Interviewer: What surface does this nanobody cover?

Designer: A mostly helical face of a Sebaldella TetR-family transcriptional regulator, with acidic and hydrophobic patches and adjoining loops. Every structure and binding outcome here is computed, not measured.

Interviewer: Numbering runs sequentially along each chain, without an antibody scheme.

The target is: MSSKDKIIKATLHLAAILGIKGTTTKKIAESAEVNETTIFKNFKCKDTLVHEALQAETDKIKDEIDCFFSGTIKTNKELIHKTSEFIMEIYDKYEDYMMVTIKEMGSKELESVKPNIQDYLTESVEKKLDSFLTPKMTHKDSEAISYIMNSVILFLAADKVKNNIYGHPKKDEVEIDYLADVLERLLIIDER

The starting binder, our template until something beats it, is: QVQLQESGGGLVAAGGSLRLSCAASGNNYSFFVMGWYRQAPGKERELVASIVVIGLTAYADSVKGRFTISRDNAKNTVYLAMASLKPEDTAVYYCAASRGFFFFFFGFFYANYGYWGQGTQVTVSS

In silico complex, binder last:
């Protein structure tokens, strides 16, 4: 792992815990086991480092989303189950990044990072549903189904990330596989 | 390419009123949550008001009773009617929108907004 990669990882981890304003270059250097001079050689300043760290993870997540939806999902049933698993896996894999998106909601730092991953996921599901359109389904149906799927699954994924980082008491959980089964039945009803 | 365009800002005397509008273009869908943020000089950008697609609203305590958010889903437009304006309301006001992810927290519909306008200046003189 390069010094640049170590610095990026430390930046996201600290920002997930402390927020962006609480994350100093001194703390980043200590966490990444590098000198502050190494940070400034690679990134010039904290603001550039934070942006590059967020953008780099965003680009990785976007590539995984694109790869996932380029696969051979052929039915609404497959879409519901595979997307539910995929979202939970992405939130687990990129836990620190996802927590930063929660902590820094509405900030200019987060706005500057493109695309917004949550909206990009919603758009990707909607596009995939549009590829399944029949004479009985419209784009509005794909939009509504995408809203339902993503709002439920993304909320559960974000709640899990928040609980892991903050150590919240575990609540009664709906198992993701069972929830996907219920959502699948809703889509079959809409196909009538 | 979805764009959000604010309008209706300007200079107004304390106690006055303004109505901000934000028109969305380039989308063939309704945003699940739309809202207004503001950023005063030297301050962090803060959520002022939000509205979900079914019409439920939430407001910052500092604007309750003075500001009203509304939306017209057919026109892809959100509005902020601001009354009894104070010098403290001076800020750049930003329209924001999200397609689906949100949670309800401390009386707000929080979303990780993916769509933002360029902002419109509101200046309230004393």
């Amino acid at each position: 792992m390069s010094s640049k990669d170590k610095i990026i990882k430390a930046t996201l981890h600290l920002a997930a815990i402390l927020g962006i304003k609480g994350t100093t270059t001194k703390k980043i250097a200590e966490s990444a086991e590098v000198n502050e001079t190494t940070i400034f050689k690679n990134f010039k300043c904290k603001d550039t480092l934070v942006h590059e760290a967020l953008q780099a993870e965003t680009d990785k997540i976007k590539d995984e989303i694109d790869c996932f939806f380029s696969g051979t999902i052929k039915t609404n049933k497959e879409l519901i189950h595979k997307t539910s698993e995929f979202i939970m896996e992405i939130y687990d894999k990129y836990e620190d990044y996802m927590m930063v998106t929660i902590k820094e909601m509405g900030s200019k730092e987060l706005e500057s990072v493109k695309p917004n991953i949550q909206d990009y996921l919603t758009e990707s599901v909607e596009k995939k549903l549009d590829s399944f359109l029949t004479p009985k389904m419209t784009h509005k149906d794909s939009e509504a189904i995408s809203y339902i799927m993503n709002s439920v699954i993304l909320f559960l994924a974000a709640d899990k990330v928040k609980n892991n980082i903050y150590g919240h008491p575990k609540k009664d959980e709906v198992e993701i596989d069972y929830l996907a089964d219920v959502l699948e039945r809703l889509l079959i009803i809409d196909e009538r | 390419q979805v764009q959000l365009q604010e309008s209706g800002g300007g200079l107004v005397a304390a106690g006055g009123s303004l109505r901000l509008s934000c028109a969305a273009s380039g989308n063939n869908y309704s945003f699940f949550v739309m809202g207004w943020y503001r950023q005063a000089p030297g301050k962090e950008r803060e959520l002022v008001a939000s509205i979900v697609v079914i019409g439920l609203t939430a407001y910052a305590d500092s604007v309750k009773g003075r500001f009203t958010i509304s939306r017209d889903n057919a026109k892809n437009t959100v509005y902020l009617a601001m009354a009894s304006l104070k010098p403290e309301d001076t800020a750049v006001y930003y329209c924001a929108a999200s397609r689906g992810f949100f949670f309800f927290f401390f009386g707000f519909f929080y979303a990780n907004y993916g769509y933002w306008g360029q902002g419109t200046q509101v200046t309230v003189s004393s």

Binder Arg99 forms salt bridges with target Glu123 and Glu126, while Phe105, also in CDR3, has no steady contact. Would Arg99Ser+Phe105Pro bind less well?

Designer: Yes, less well, the prediction says. No reliable pose emerges, but losing the salt bridges is a plausible cause.

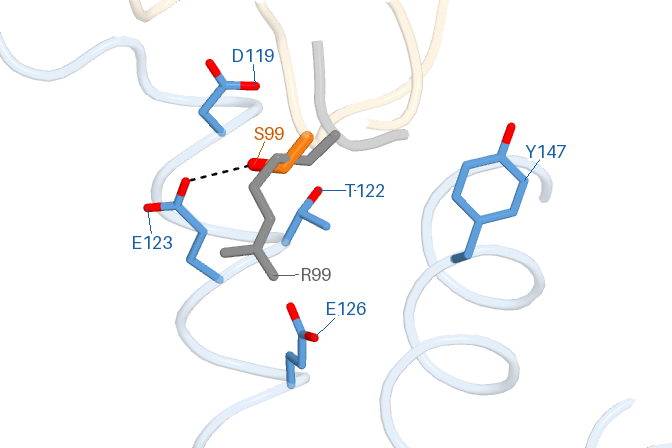
Arg99Ser near target Asp119, Glu123 and Glu126, with the old side chain gray, the new orange and target residues blue. Each close-up shows one of several predicted models, with close polar atoms joined by dashes; a bond that most other predictions lack is treated as absent in the text.

Interviewer: Ile54 in CDR2, and Phe104 and Phe105 in CDR3, lack steady contacts. Should I expect Ile54Gly+Phe104Leu+Phe105Pro to boost binding?

Designer: No, expect no change. Leu104 only grazes target Ala158, so these positions seem tolerant. The template stays.

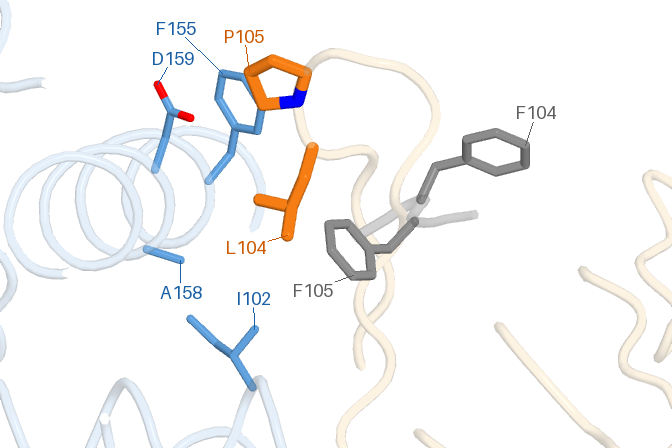
Phe104Leu+Phe105Pro near target Phe155 and Ala158, with the old binder overlaid on the new pose.

Interviewer: CDR3's Tyr113 brushes target Asn116. Can I order Tyr113Glu without risking binding?

Designer: No, predicted binding drops sharply. There is no trustworthy pose, and that faint contact doesn't explain the loss.

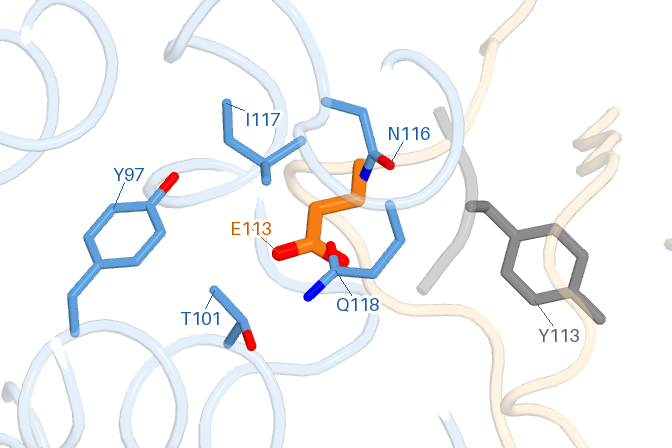
Tyr113Glu, overlaid on the template's pose, near target Asn116 and Gln118.

Interviewer: In CDR3, Ser98 hydrogen-bonds to target Asp119 and Phe102 skims target Phe155. Does Ser98Asp+Phe102Gly impair binding?

Designer: Yes, severely, as modelled. The pose is uncertain; repulsion between aspartates could contribute, though neither substitution is isolated.

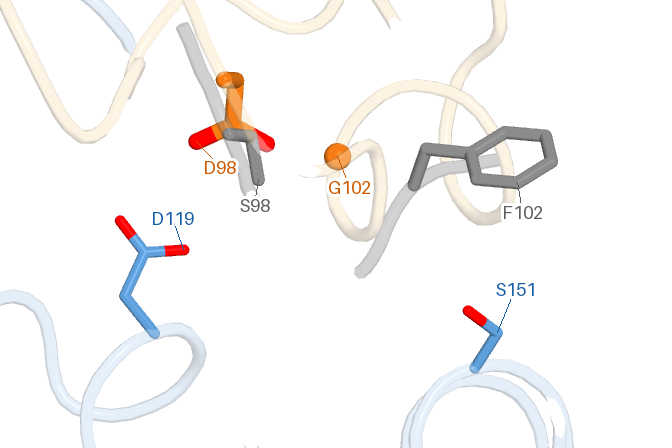
Ser98Asp+Phe102Gly near target Asp119 and Ser151.

Interviewer: Tyr29Glu+Ser98Ile+Tyr115Asn replaces a CDR1 ring against target Glu143 and CDR3's hydrogen-bond partners for target Asp119 and Glu123. Which way does binding move?

Designer: Steeply downward in the prediction, with no dependable pose. Disrupted hydrogen bonds and an acid facing acids may both hurt.

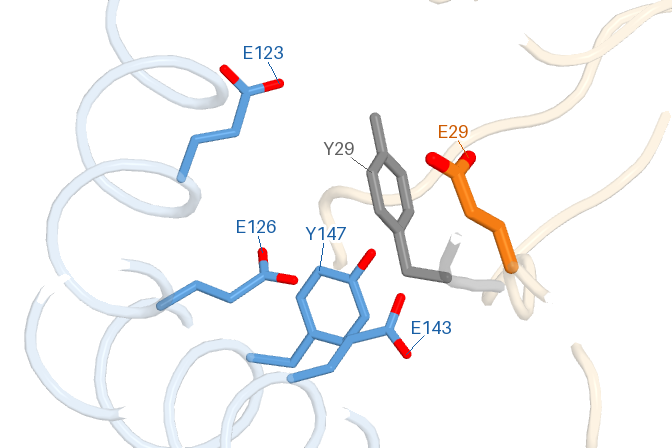
Tyr29Glu near target Glu123, Glu126 and Glu143.

Interviewer: CDR1's Asn28 grazes target His139, and CDR3's Gly114 grazes target Asn116 and Asp119. What is the impact of Asn28Arg+Gly114Ser?

Designer: Computed binding strength decreases greatly. The placement is unclear, but position 114 may lack room for a side chain.

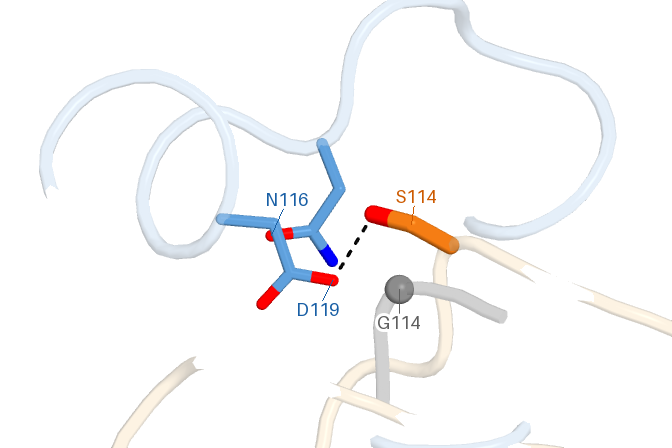
Gly114Ser beside target Asn116 and Asp119.

Interviewer: Tyr29Lys+Arg99Ala+Gly114Pro changes the ring on target Glu143, the salt-bridging arginine and that glycine. Would this candidate bind less well?

Designer: Yes, far less well by prediction, without a settled pose. Alanine cannot form salt bridges, and proline may distort the loop.

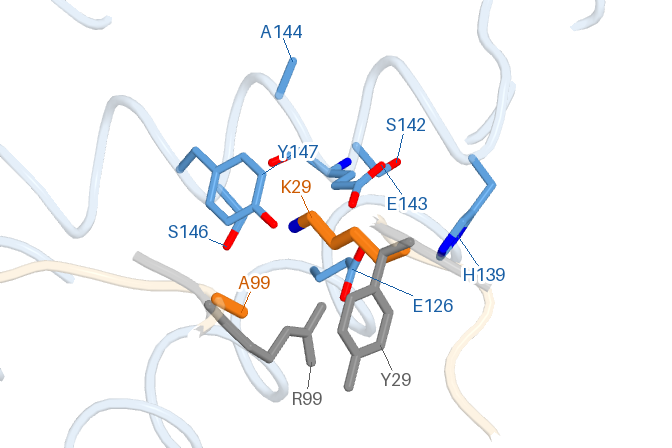
Tyr29Lys+Arg99Ala, overlaid on the template's pose, near target Glu126, Glu143 and Tyr147.

Interviewer: Tyr29 rests on target Glu143, and CDR3's Phe101 on target Phe155. Should I expect a boost from Tyr29Gln+Phe101Gly?

Designer: Yes, a boost is predicted, and this becomes the template. Both new residues touch only lightly, but binder Ser30 gains a hydrogen bond and Arg99 a salt bridge to target Glu143, while Phe102 meets target Tyr147. Shedding bulk may let neighbours settle closer.

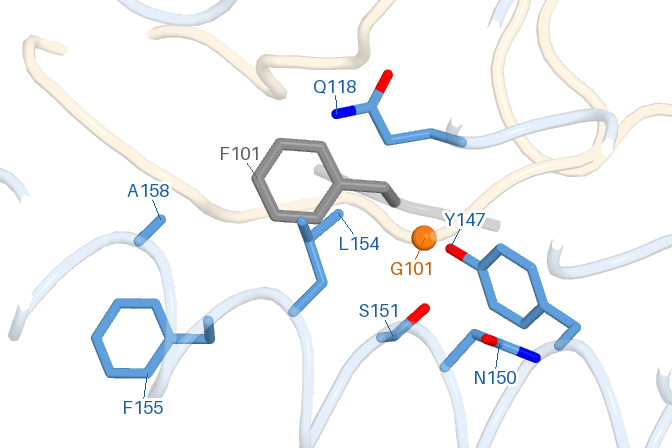
Phe101Gly near target Ser151, Leu154 and Phe155.

Interviewer: Arg99 now pairs with target Glu123, Glu126 and Glu143, and Phe105 lies against target Lys162. Can I safely order Arg99Ser+Phe105Pro here?

Designer: No, expect binding to drop. Ser99 hydrogen-bonds to target Glu123 and Pro105 contacts target Phe155, but these probably cannot replace the salt bridges.

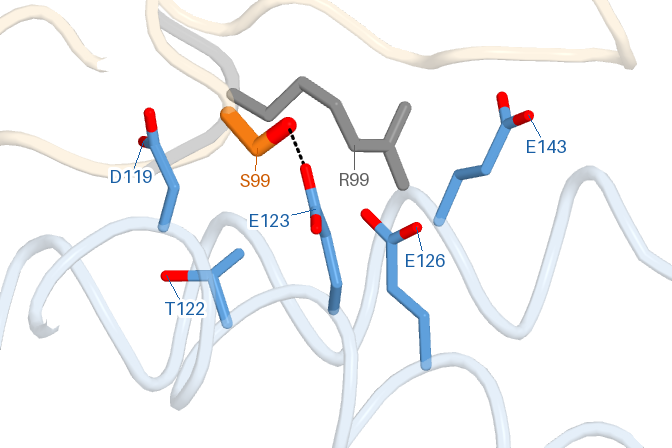
Arg99Ser near target Glu123, Glu126 and Glu143.

Interviewer: In CDR3, Phe102 contacts target Tyr147, Tyr110 contacts target Met105, and Asn112 hydrogen-bonds to target Asn116 and Gln118. Is binding impaired by Phe102Asp+Tyr110Phe+Asn112His?

Designer: Yes, heavily, in the prediction. Without a credible pose, I can only suspect lost aromatic packing and disturbed hydrogen bonds.

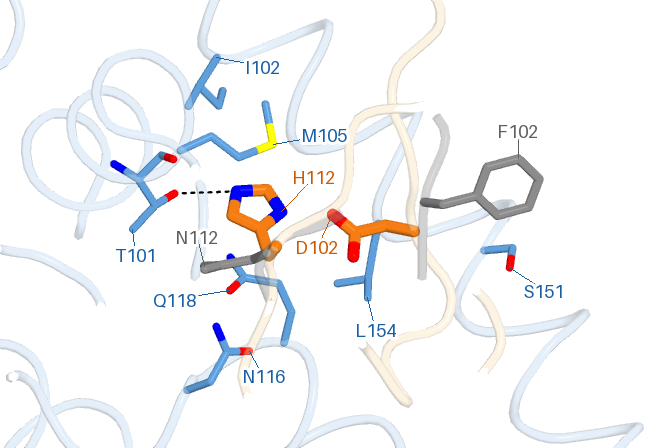
Phe102Asp+Asn112His near target Asn116, Gln118 and Ser151.

Interviewer: Gly114's backbone now hydrogen-bonds to target Asp119. Which direction does Gly114Ala take binding?

Designer: Downward: modelled binding deteriorates. Alanine presses against target Asn116 and Asp119, the backbone bond disappears, and framework hydrogen bonds to target Ser107 and Lys108 are lost. Even a methyl group seems to crowd this spot.

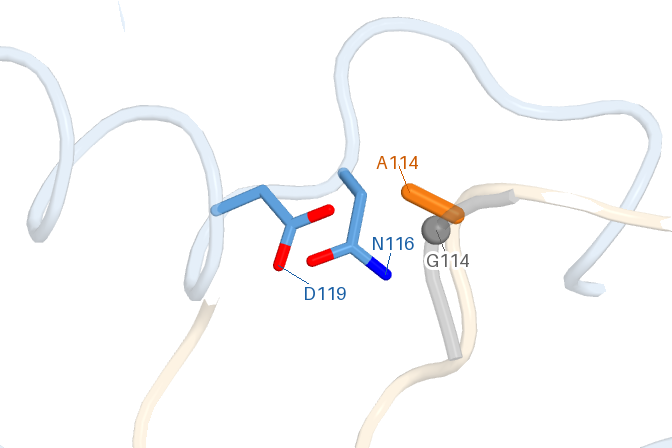
Gly114Ala beside target Asn116 and Asp119.

Interviewer: CDR1's Phe32 leans on target Tyr147, while Ser98 and Asn112 hydrogen-bond along the target's Asn116 to Asp119 stretch. What does Phe32Ile+Ser98Tyr+Asn112Leu do?

Designer: Predicted binding strength falls sharply, leaving no convincing pose. Larger or greasier side chains probably suit that polar stretch poorly.

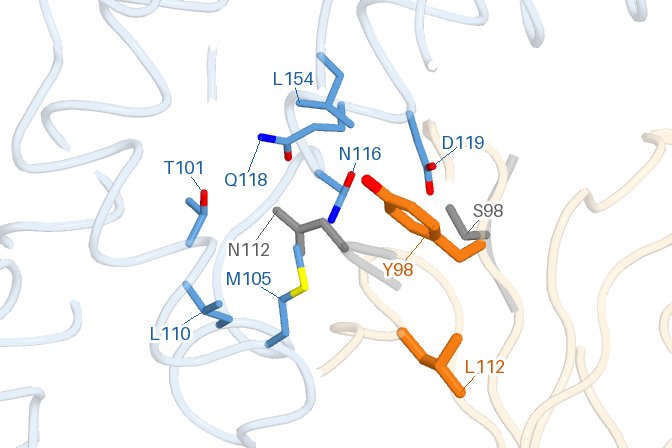
Ser98Tyr+Asn112Leu, overlaid on the template's pose, near target Asn116, Gln118 and Asp119.

Interviewer: Tyr113 still just brushes target Asn116. Would Tyr113Phe bind less well?

Designer: No, it is predicted to bind better, and it joins the template. The contacts are unchanged and don't explain the gain. Given the earlier glutamate result, the position may prefer a nonpolar ring.

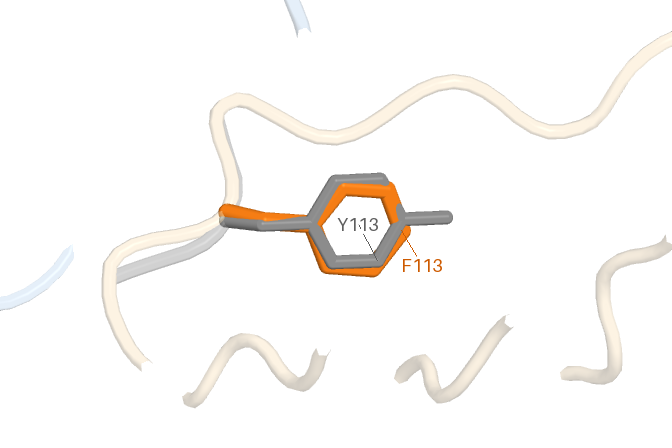
Tyr113Phe, with no target residue near enough to draw.

Interviewer: Asn28 now skims target Glu143, while CDR1's Val33 and CDR2's Val53 make no lasting contact. Should I expect Asn28Arg+Val33Asn+Val53Pro to boost binding?

Designer: Yes, expect a boost, and all three carry forward. Asn33 hydrogen-bonds to target Tyr147 and packs around its ring with binder Pro53 and Phe31, as Phe32 lets go. Arg28 only grazes target Glu143, though its charge may suit that acidic area. No single substitution can claim the credit.

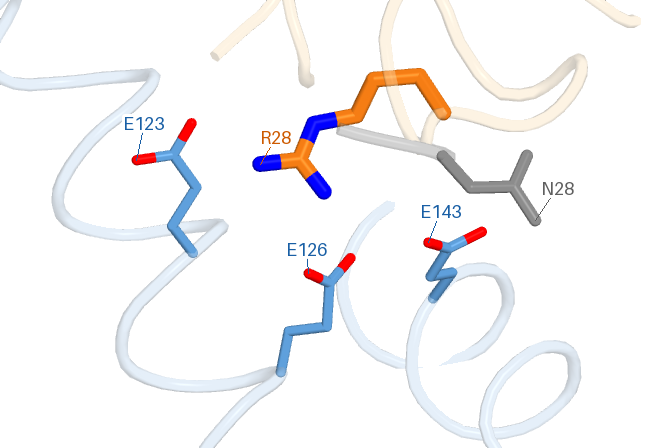
Asn28Arg near target Glu123, Glu126 and Glu143.

Interviewer: CDR3's Gly100 and Gly101 lightly touch target Gln118 and Ser151, and Asn112 hydrogen-bonds to target Asn116. Can I order Gly100Lys+Gly101His+Asn112Asp without worry?

Designer: No, a large drop is predicted, with the pose unresolved. Added bulk may crowd the helices, and aspartate lacks asparagine's side-chain hydrogen-bond donor.

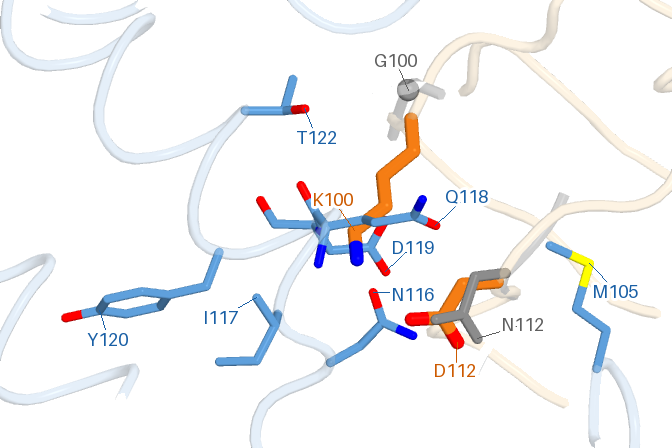
Gly100Lys+Asn112Asp, overlaid on the template's pose, near target Asn116, Gln118 and Thr122.

Interviewer: Ser98 now only grazes target Asp119. Is binding impaired by Ser98Glu?

Designer: Yes, computed binding is badly impaired. Glu98 makes only faint contact with target Gln118 and Asp119, Asn112 loses its backbone bond to target Asn116, and Phe103 leaves target Met105 and Ala158. Size or charge may displace the loop.

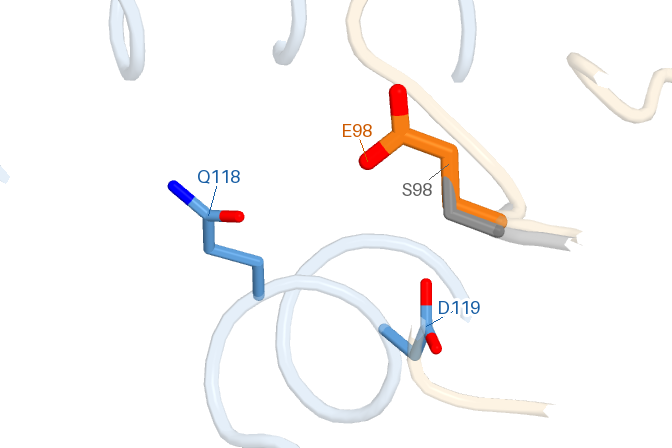
Ser98Glu beside target Gln118 and Asp119.

Interviewer: Ser98Asp+Phe105Leu changes that serine and a ring just reaching target Lys162. Which way does binding go?

Designer: Downward, by prediction. Leu105 nestles against target Ile102, Ala158, Asp159 and Lys162, but Asp98 sits near the like-charged target Asp119. Repulsion plausibly outweighs the added packing.

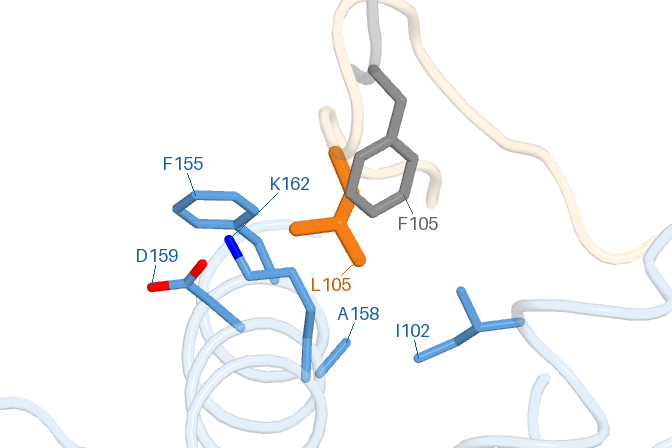
Phe105Leu near target Ile102, Ala158, Asp159 and Lys162.

Interviewer: Gly100 lightly touches target Gln118, Thr122 and Ser151, among others. How does Gly100Val affect binding strength?

Designer: Modelled strength decreases. Valine packs against those residues and target Asn150 and Leu154, yet Phe103 loses target Met105 and Ala158. Filling one space may lift the loop elsewhere.

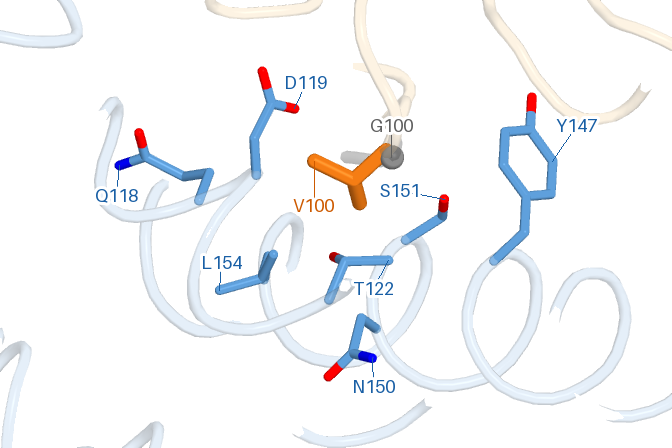
Gly100Val near target Gln118, Thr122, Ser151 and Leu154.

Interviewer: Which candidate is best overall?

Designer: The one carrying Asn28Arg+Tyr29Gln+Val33Asn+Val53Pro+Phe101Gly+Tyr113Phe. It is predicted to bind far better than the start, with moderate confidence in its interface.

Its sequence is: QVQLQESGGGLVAAGGSLRLSCAASGNRQSFFNMGWYRQAPGKERELVASIVPIGLTAYADSVKGRFTISRDNAKNTVYLAMASLKPEDTAVYYCAASRGGFFFFFGFFYANFGYWGQGTQVTVSS

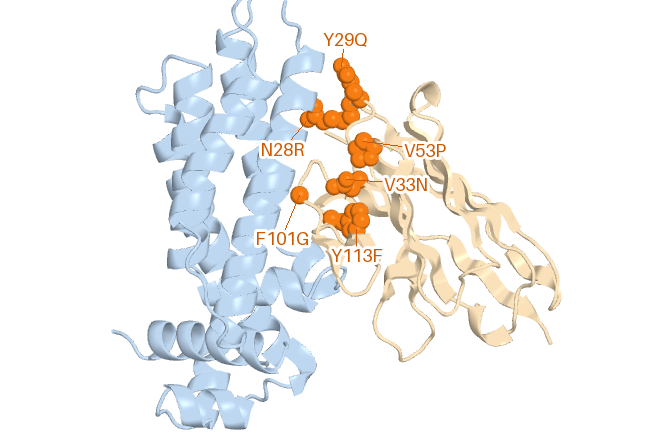
The whole final complex, target pale blue and binder pale orange, with side chains that differ from the start as orange spheres.

Interviewer: What does this target want from a binder?

Designer: The predictions favor a positive Arg99 facing target Glu123 and Glu126, with hydrogen bonds from binder Asn112, the Gly114 backbone and Tyr115 to target Asn116, Asp119 and Glu123, respectively. They favor surrounding target Tyr147 with binder Phe31, Asn33 and Pro53, and laying the binder's aromatic Phe103 and Tyr110 against target Met105. Framework Tyr37, Gln39, Arg45, Tyr94 and Trp116 hold the target's Gly106 to Glu111 stretch.

Within CDR3, they favor phenylalanine at 113 and small residues close to the target: serine at 98 and glycine at 100, 114 and perhaps 101. They argue against acids at 98 or 113, losing Arg99, and extra bulk that gains local contacts at the expense of the rest of the interface.